# Designing a nanobody against a CRIB domain-containing protein

The target, a CRIB domain-containing protein: MTTTYRLKDGDRVVATSPADFLHQLHIGSRFDSEGTDTEYMHRFAQRLQELEGYFVSTESPDAFLADLVAHGFVIQER

The starting nanobody, numbered sequentially along its chain: QVQLVESGGGLVQPRGSLRLSCAASGFTFNFLRVSWYRQAPGKEREMVSTISLLTERDNYSDSVKGRFTISRDNAKNTVYLHMNSLKPEDTAVYYCNALSSRGNPWGQGTQVTVSS

In silico complex, binder last:
């Protein structure tokens, strides 16, 4: 089952789970594709804090995505 | 008040190359996304390329895929559009546009002319 996520920055990510959401976000990044999905998640959270001024959990992909939705950065379309 | 300033346009021969720059001047905002648009005479403004400064994902219109590349400076105030294999159809005014929490400014544009 796939879900479409719309990002505040105007991008869209189609994924089957929170872990897949993180993975798709990571592998689609031309300038930040190094390392593991977990390492990417930490780099992303740091950039988000610098640009938007709030924190999101990096304890798991589920918590990461939930916090992005809660702060309005991500809208789940289905 | 932040203004975006495009530069690097000019007259170039077919199959030539140009690099456009989009720089913030004056009061600086943190940007989430920077996009390049173009508008040819008598046509609607169309998206060319875009980059998220947060996700670091880039995208291109079908008409420029494989020929144009968007990039950013590590200093984070300048975004470039690298245009290769230019065609007369690429002739247009090129605008940059930024998305931020504080606004969505446009530049004044830079002319690119590809002569046959």
């Amino acid at each position: 089952m796939t879900t479409t996520y719309r990002l505040k920055d105007g991008d869209r990510v189609v994924a089957t789970s929170p872990a897949d959401f993180l993975h798709q976000l990571h592998i689609g990044s031309r300038f930040d594709s190094e390392g593991t999905d977990t390492e990417y998640m930490h780099r992303f959270a740091q950039r988000l804090q610098e640009l938007e001024g709030y924190f999101v959990s990096t304890e798991s992909p589920d918590a990461f995505l939930a916090d992005l939705v809660a702060h309005g950065f991500v809208i789940q379309e289905r | 008040q932040v203004q975006l300033v495009e530069s690097g346009g000019g007259l170039v021969q077919p199959r030539g190359s140009l690099r456009l720059s989009c720089a913030a001047s004056g009061f600086t905002f943190n940007f989430l996304r920077v996009s390049w648009y173009r508008q040819a005479p008598g046509k609607e403004r169309e998206m060319v390329s875009t980059i998220s400064l947060l996700t670091e994902r880039d995208n291109y219109s079908d008409s420029v895929k494989g020929r144009f590349t968007i990039s950013r400076d590590n200093a984070k105030n300048t975004v470039y559009l690298h245009m290769n294999s230019l065609k007369p159809e690429d002739t247009a005014v090129y605008y940059c546009n930024a998305l931020s929490s504080r606004g969505n400014p446009w530049g004044q544009g830079t002319q690119v002319t590809v002569s046959s």

The structures and binding effects described here are plausible, but all were computed rather than measured.

1. With N30M in CDR1, predicted binding came out about equal to that of the starting parent sequence. Neither polar Asn30 nor greasy Met30 gave the nanobody a reliable placement on the target, and the mutation was left behind.

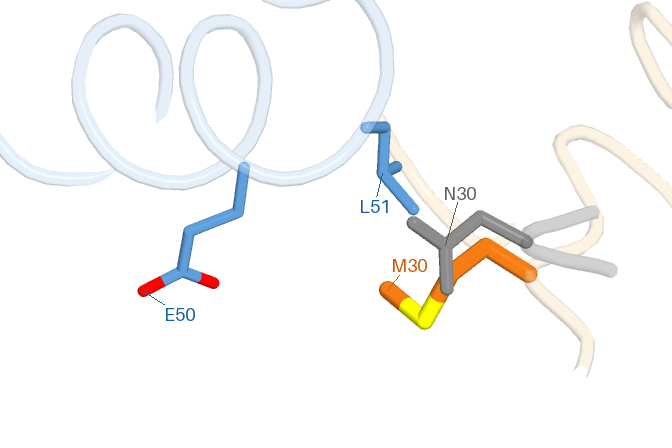
N30M near target Glu50 and Leu51, with the old side chain in gray, the new one in orange and target residues in blue. Only one of the repeated predictions is pictured each time, with dashes for its possible hydrogen bonds; a bond that most other predictions lack is treated as absent in the text.

2. The R33E variant was predicted to bind worse and was dropped. It reversed a charge in CDR1, but the docking was uncertain before and after, so no contact could explain the decline.

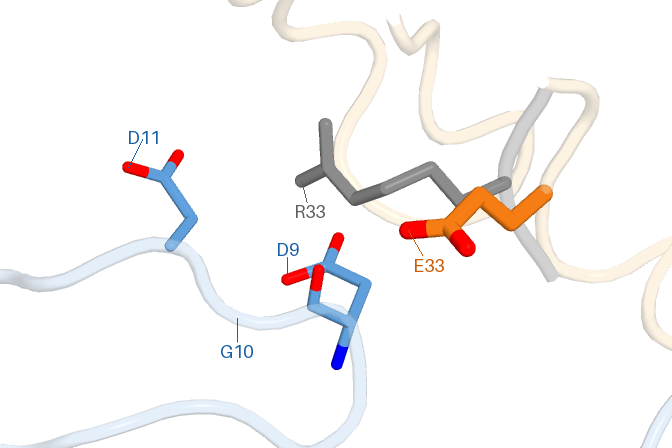
R33E with target Asp9, Gly10 and Asp11.

3. L53S with L54Y: modelled binding deteriorated, and the parent sequence stayed. These CDR2 leucines became a small polar residue and a large aromatic one. With the placement still unsettled, neither mutation could be singled out.

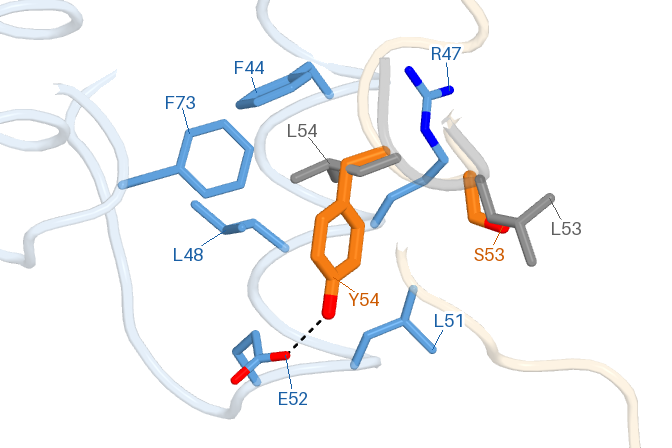
L53S and L54Y with target Phe44, Arg47, Leu48, Leu51, Glu52 and Phe73.

4. Taken together, N30R and E56G appeared to favor predicted binding, and this design became the parent sequence. The nanobody now settled into a definite position. In CDR1, Arg30 grazed target Glu50 and Leu51, while in CDR2, Gly56 hydrogen-bonded backbone to backbone with target Arg30 and Phe31. Lacking a side chain, glycine may have let the two chains draw close, though the gain could have come from either mutation or both.

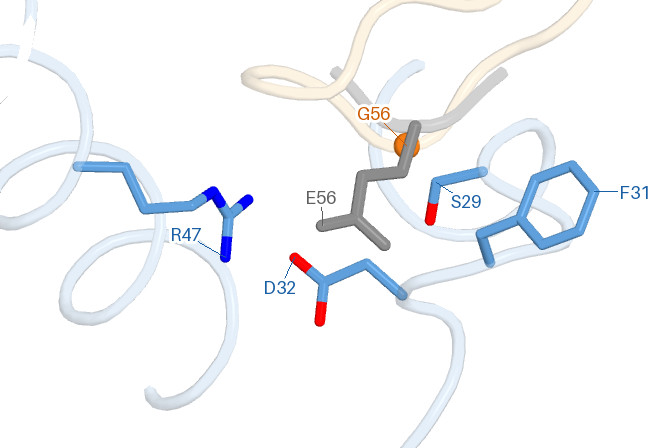
E56G with target Ser29, Phe31, Asp32 and Arg47.

5. With T55I in CDR2, predicted binding came out weaker, so Thr55 stayed. The threonine had rested against target Leu25 and Phe44. Isoleucine kept the backbone hydrogen bond to target Tyr40 and the Leu25 contact, but traded Phe44 for Leu7 and Asp11. Binder Arg57 also lost its salt bridge to Asp11, suggesting that the larger, nonpolar side chain disturbed a useful charge pair.

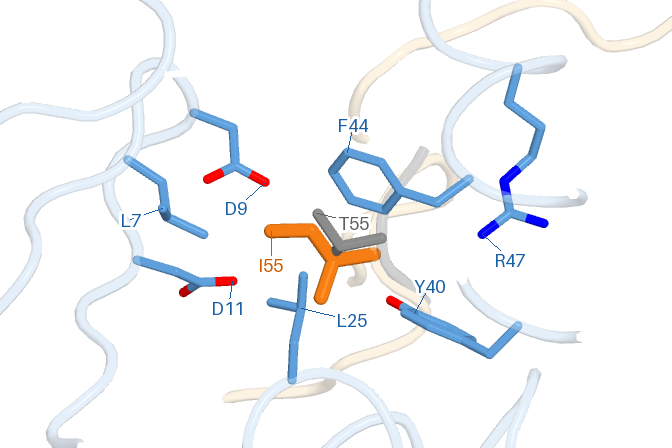
T55I with target Leu7, Asp11, Leu25, Tyr40 and Phe44.

6. The G56H variant was expected to bind worse and was set aside. Histidine added packing against target Phe31, Asp32 and Arg47, but of glycine's backbone hydrogen bonds it kept only the one to target Arg30. Close backbone pairing seemed to be worth more here than extra side-chain contact.

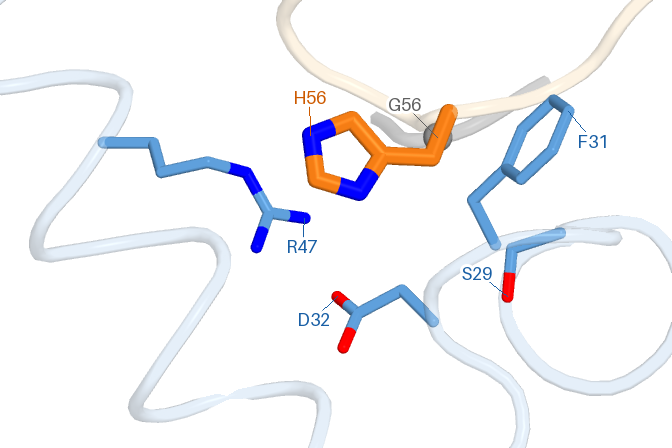
G56H with target Ser29, Phe31, Asp32 and Arg47.

7. S52E: computed binding deteriorated sharply, and the mutation was discarded. Ser52 in CDR2 had only brushed target Asp9, yet with glutamate the nanobody had no dependable placement. A longer, negatively charged side chain beside that aspartate probably brought repulsion, crowding or both.

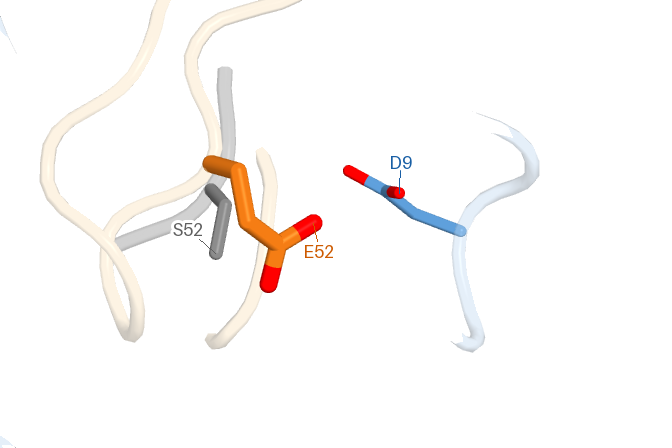
S52E with target Asp9.

8. Taken on its own, L53W appeared to favor predicted binding, and it joined the parent sequence. Leu53 had made only glancing contact with target Arg47. Trp53 lay against both Arg47 and Leu51 and formed a backbone hydrogen bond to Arg47. Its broad ring plausibly covered this helix surface better, outweighing the loss of a contact between binder Ser71 and target Phe31.

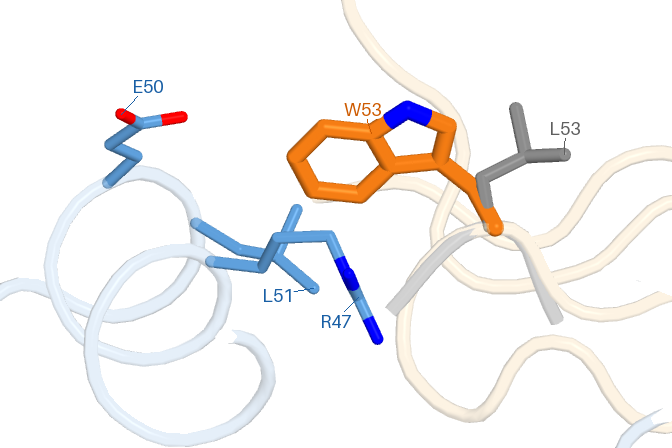
L53W with target Arg47, Glu50 and Leu51.

9. With I51T in CDR2, predicted binding came out far weaker, so Ile51 remained. Isoleucine had packed against target Phe31, which the smaller, more polar threonine hardly reached. That aromatic ring apparently needed a substantial hydrophobic partner.

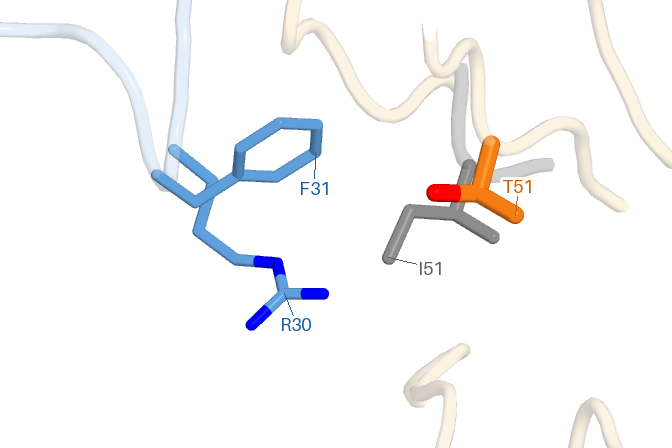
I51T with target Arg30 and Phe31.

10. The variant combining L54I and R57S in CDR2 was predicted to bind worse and was dropped. Like leucine, Ile54 touched target Phe44, Leu48, Leu51 and Phe73, but it no longer packed on Arg47, despite keeping the backbone hydrogen bond to it. Ser57 replaced arginine's salt bridge and broad packing with a hydrogen bond to target Asp11. Binder Trp53 and Thr55 lost packing too, and this design alone could not apportion the blame.

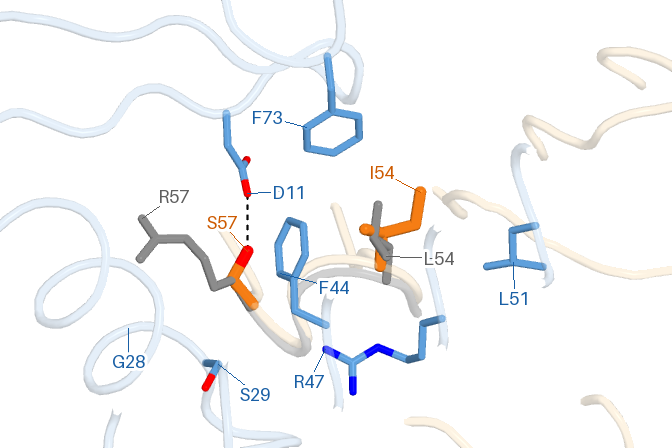
L54I and R57S with target Asp11, Gly28, Ser29, Phe44, Arg47, Leu51 and Phe73.

11. R57S alone: modelled binding again deteriorated against the parent sequence, and Arg57 stayed. The arginine had formed a salt bridge with target Asp11, hydrogen-bonded to the backbone of Gln24 and lain along Leu25, Gly28 and Ser29. Serine offered just a hydrogen bond to Asp11. Binder Arg33 took up a salt bridge to that aspartate, but Trp53, Thr55 and Asn59 of the binder each lost a contact. Arginine's reach thus seemed to matter along with its charge.

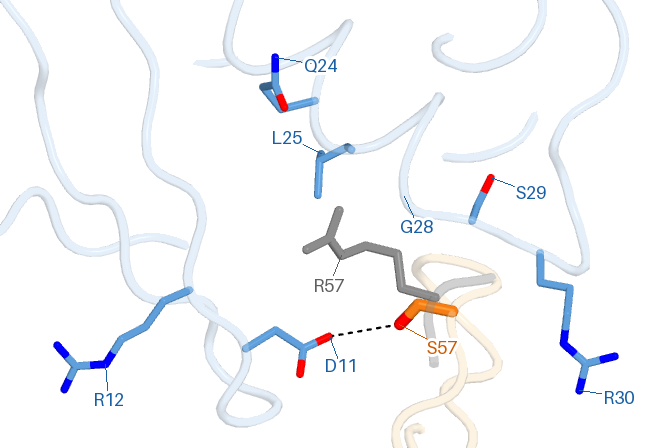
R57S with target Asp11, Gln24, Leu25, Gly28 and Ser29.

12. By itself, L32I in CDR1 appeared to favor predicted binding, and it was carried forward. Leucine had touched target Asp9 and Leu51, whereas isoleucine touched only Leu51. Around it, binder Arg30 gained packing on target Leu51, Leu54 on Glu52 and Thr55 on Phe73. Binder Arg33 lost a hydrogen bond to the Asp9 backbone, Trp53 its packing on Arg47 and Leu54 its packing on Phe44. The differently branched side chain may have reseated the loops, but this mixed exchange did not clearly explain the gain.

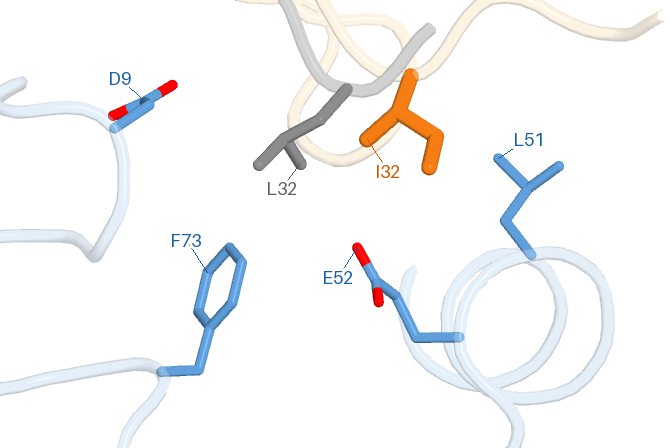
L32I with target Asp9, Leu51, Glu52 and Phe73.

13. With R30I and R57K, predicted binding came out far weaker, and both arginines were retained. In the parent sequence, binder Arg30 had a salt bridge to target Glu50, and Arg57 paired with Asp11 while hydrogen-bonding to the Gln24 and Leu25 backbone. The variant could not be placed with confidence. Isoleucine removed a charge, and lysine lacks arginine's flat, hydrogen-bonding tip, so either might have been responsible.

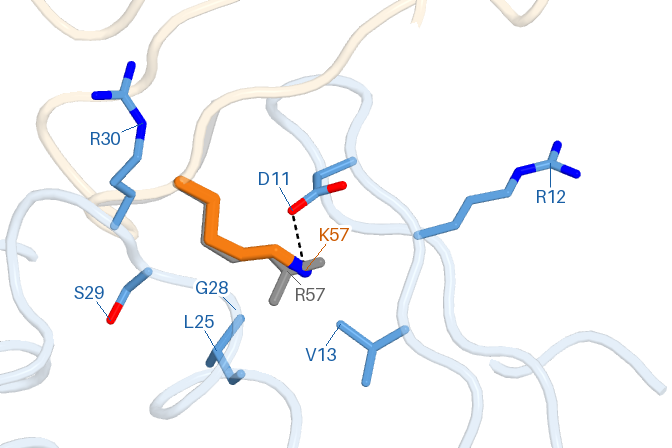
R57K with target Asp11, Leu25, Gly28 and Ser29.

14. The L54W variant was expected to bind much worse and was discarded. Tryptophan kept leucine's contacts with target Leu51, Glu52 and Phe73 and the backbone hydrogen bond to Arg47, but its packing moved from Arg47 and Leu48 to Lys8 and Asp9. It added a hydrogen bond to Glu52, and binder Ser52 added one to Asp9, while binder Arg30 came away from Leu51. The ring was probably too bulky for the hydrophobic site that leucine had filled.

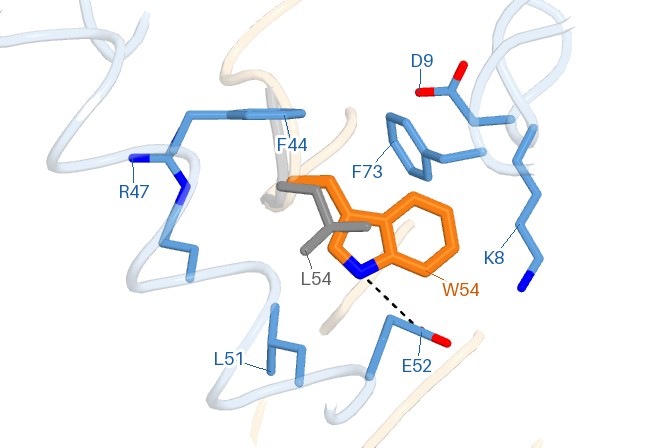
L54W with target Lys8, Asp9, Arg47, Leu51, Glu52 and Phe73.

15. N59S: computed binding held roughly steady, and the parent sequence was unchanged. Asparagine and serine both rested against target Asp11, so these small polar residues seemed interchangeable at this CDR2 position.

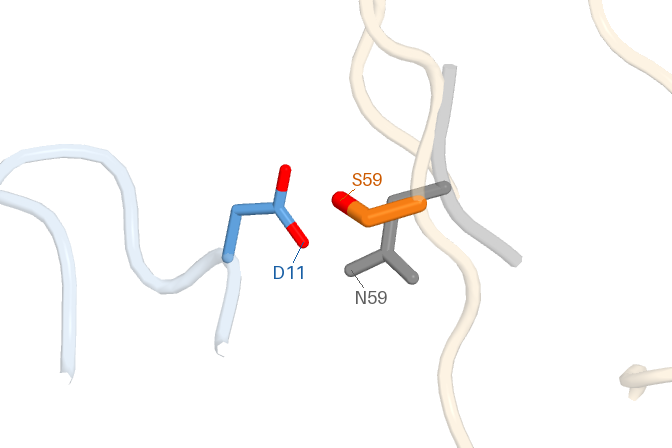
N59S with target Asp11.

16. Taken alone, D58W in CDR2 appeared to strongly disfavor predicted binding, so Asp58 stayed. The aspartate had formed a salt bridge with target Arg30 and packed against it and Phe31. With tryptophan, the docking became unreliable, likely because a compact counter-charge had given way to a large neutral ring.

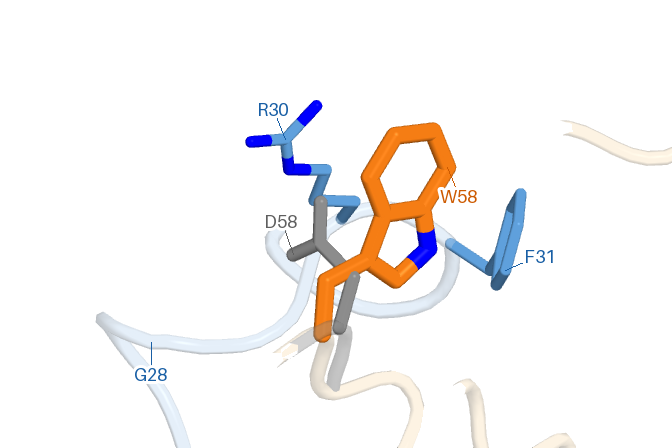
D58W with target Gly28, Arg30 and Phe31.

17. With T50D in CDR2, predicted binding came out weaker, and the mutation was dropped. Neither residue touched the target consistently, so the contacts gave no explanation. Extra negative charge in the vicinity of target Asp9 was one possibility.

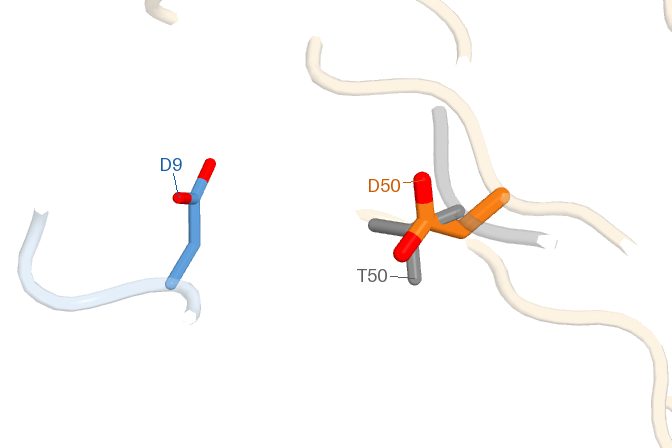
T50D with target Asp9.

18. The N59L variant was predicted to bind better and was kept. Leucine rested against target Asp11 as asparagine had, while binder Leu54 regained its packing on target Phe44. Since serine had made little difference here, the larger nonpolar side chain may have helped indirectly by settling CDR2.

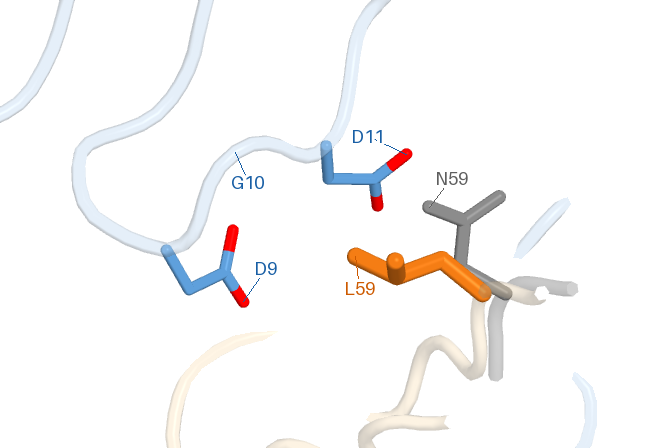
N59L with target Asp9, Gly10 and Asp11.

That design was the best overall. It carried N30R, L32I, L53W, E56G and N59L, had a confidently modelled interface and was predicted to bind far better than the starting nanobody.

Its sequence: QVQLVESGGGLVQPRGSLRLSCAASGFTFRFIRVSWYRQAPGKEREMVSTISWLTGRDLYSDSVKGRFTISRDNAKNTVYLHMNSLKPEDTAVYYCNALSSRGNPWGQGTQVTVSS

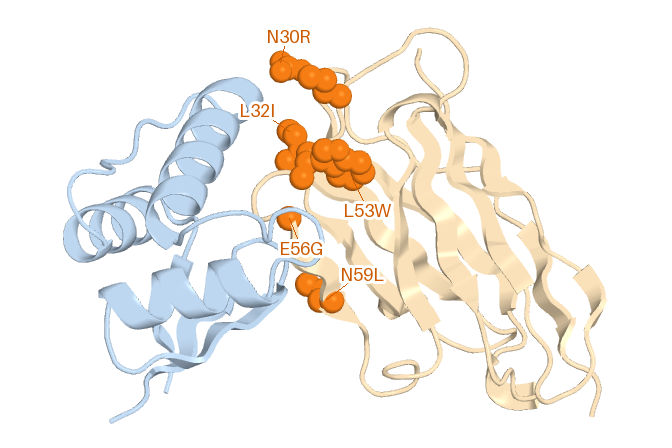
The final complex, with the target in pale blue, the nanobody in pale orange and the side chains that differ from the start as orange spheres.

For this target, the predictions favor an interface carried mainly by CDR2. They favor a leucine at binder position 54 among target Phe44, Leu48, Leu51 and Phe73, a compact Thr55 beside it, and hydrophobic Ile51 against target Phe31. Binder Gly56 allows backbone pairing with target Arg30 and Phe31, while Arg57 and Asp58 supply opposite charges for target Asp11 and Arg30, respectively. Around that core, the models prefer binder Trp53 by target Arg47, Ile32 against Leu51 and Leu59 against Asp11. Binder Arg30 also rests on Leu51, though its benefit was never isolated.

The predictions argue against added bulk at binder positions 54, 55, 56 and 58, small polar residues at 51 and 57, and acidic residues at 33, 50 and 52. Here, fresh contacts seldom seemed to repay the loss of snug hydrophobic packing, backbone pairing or a well-placed salt bridge.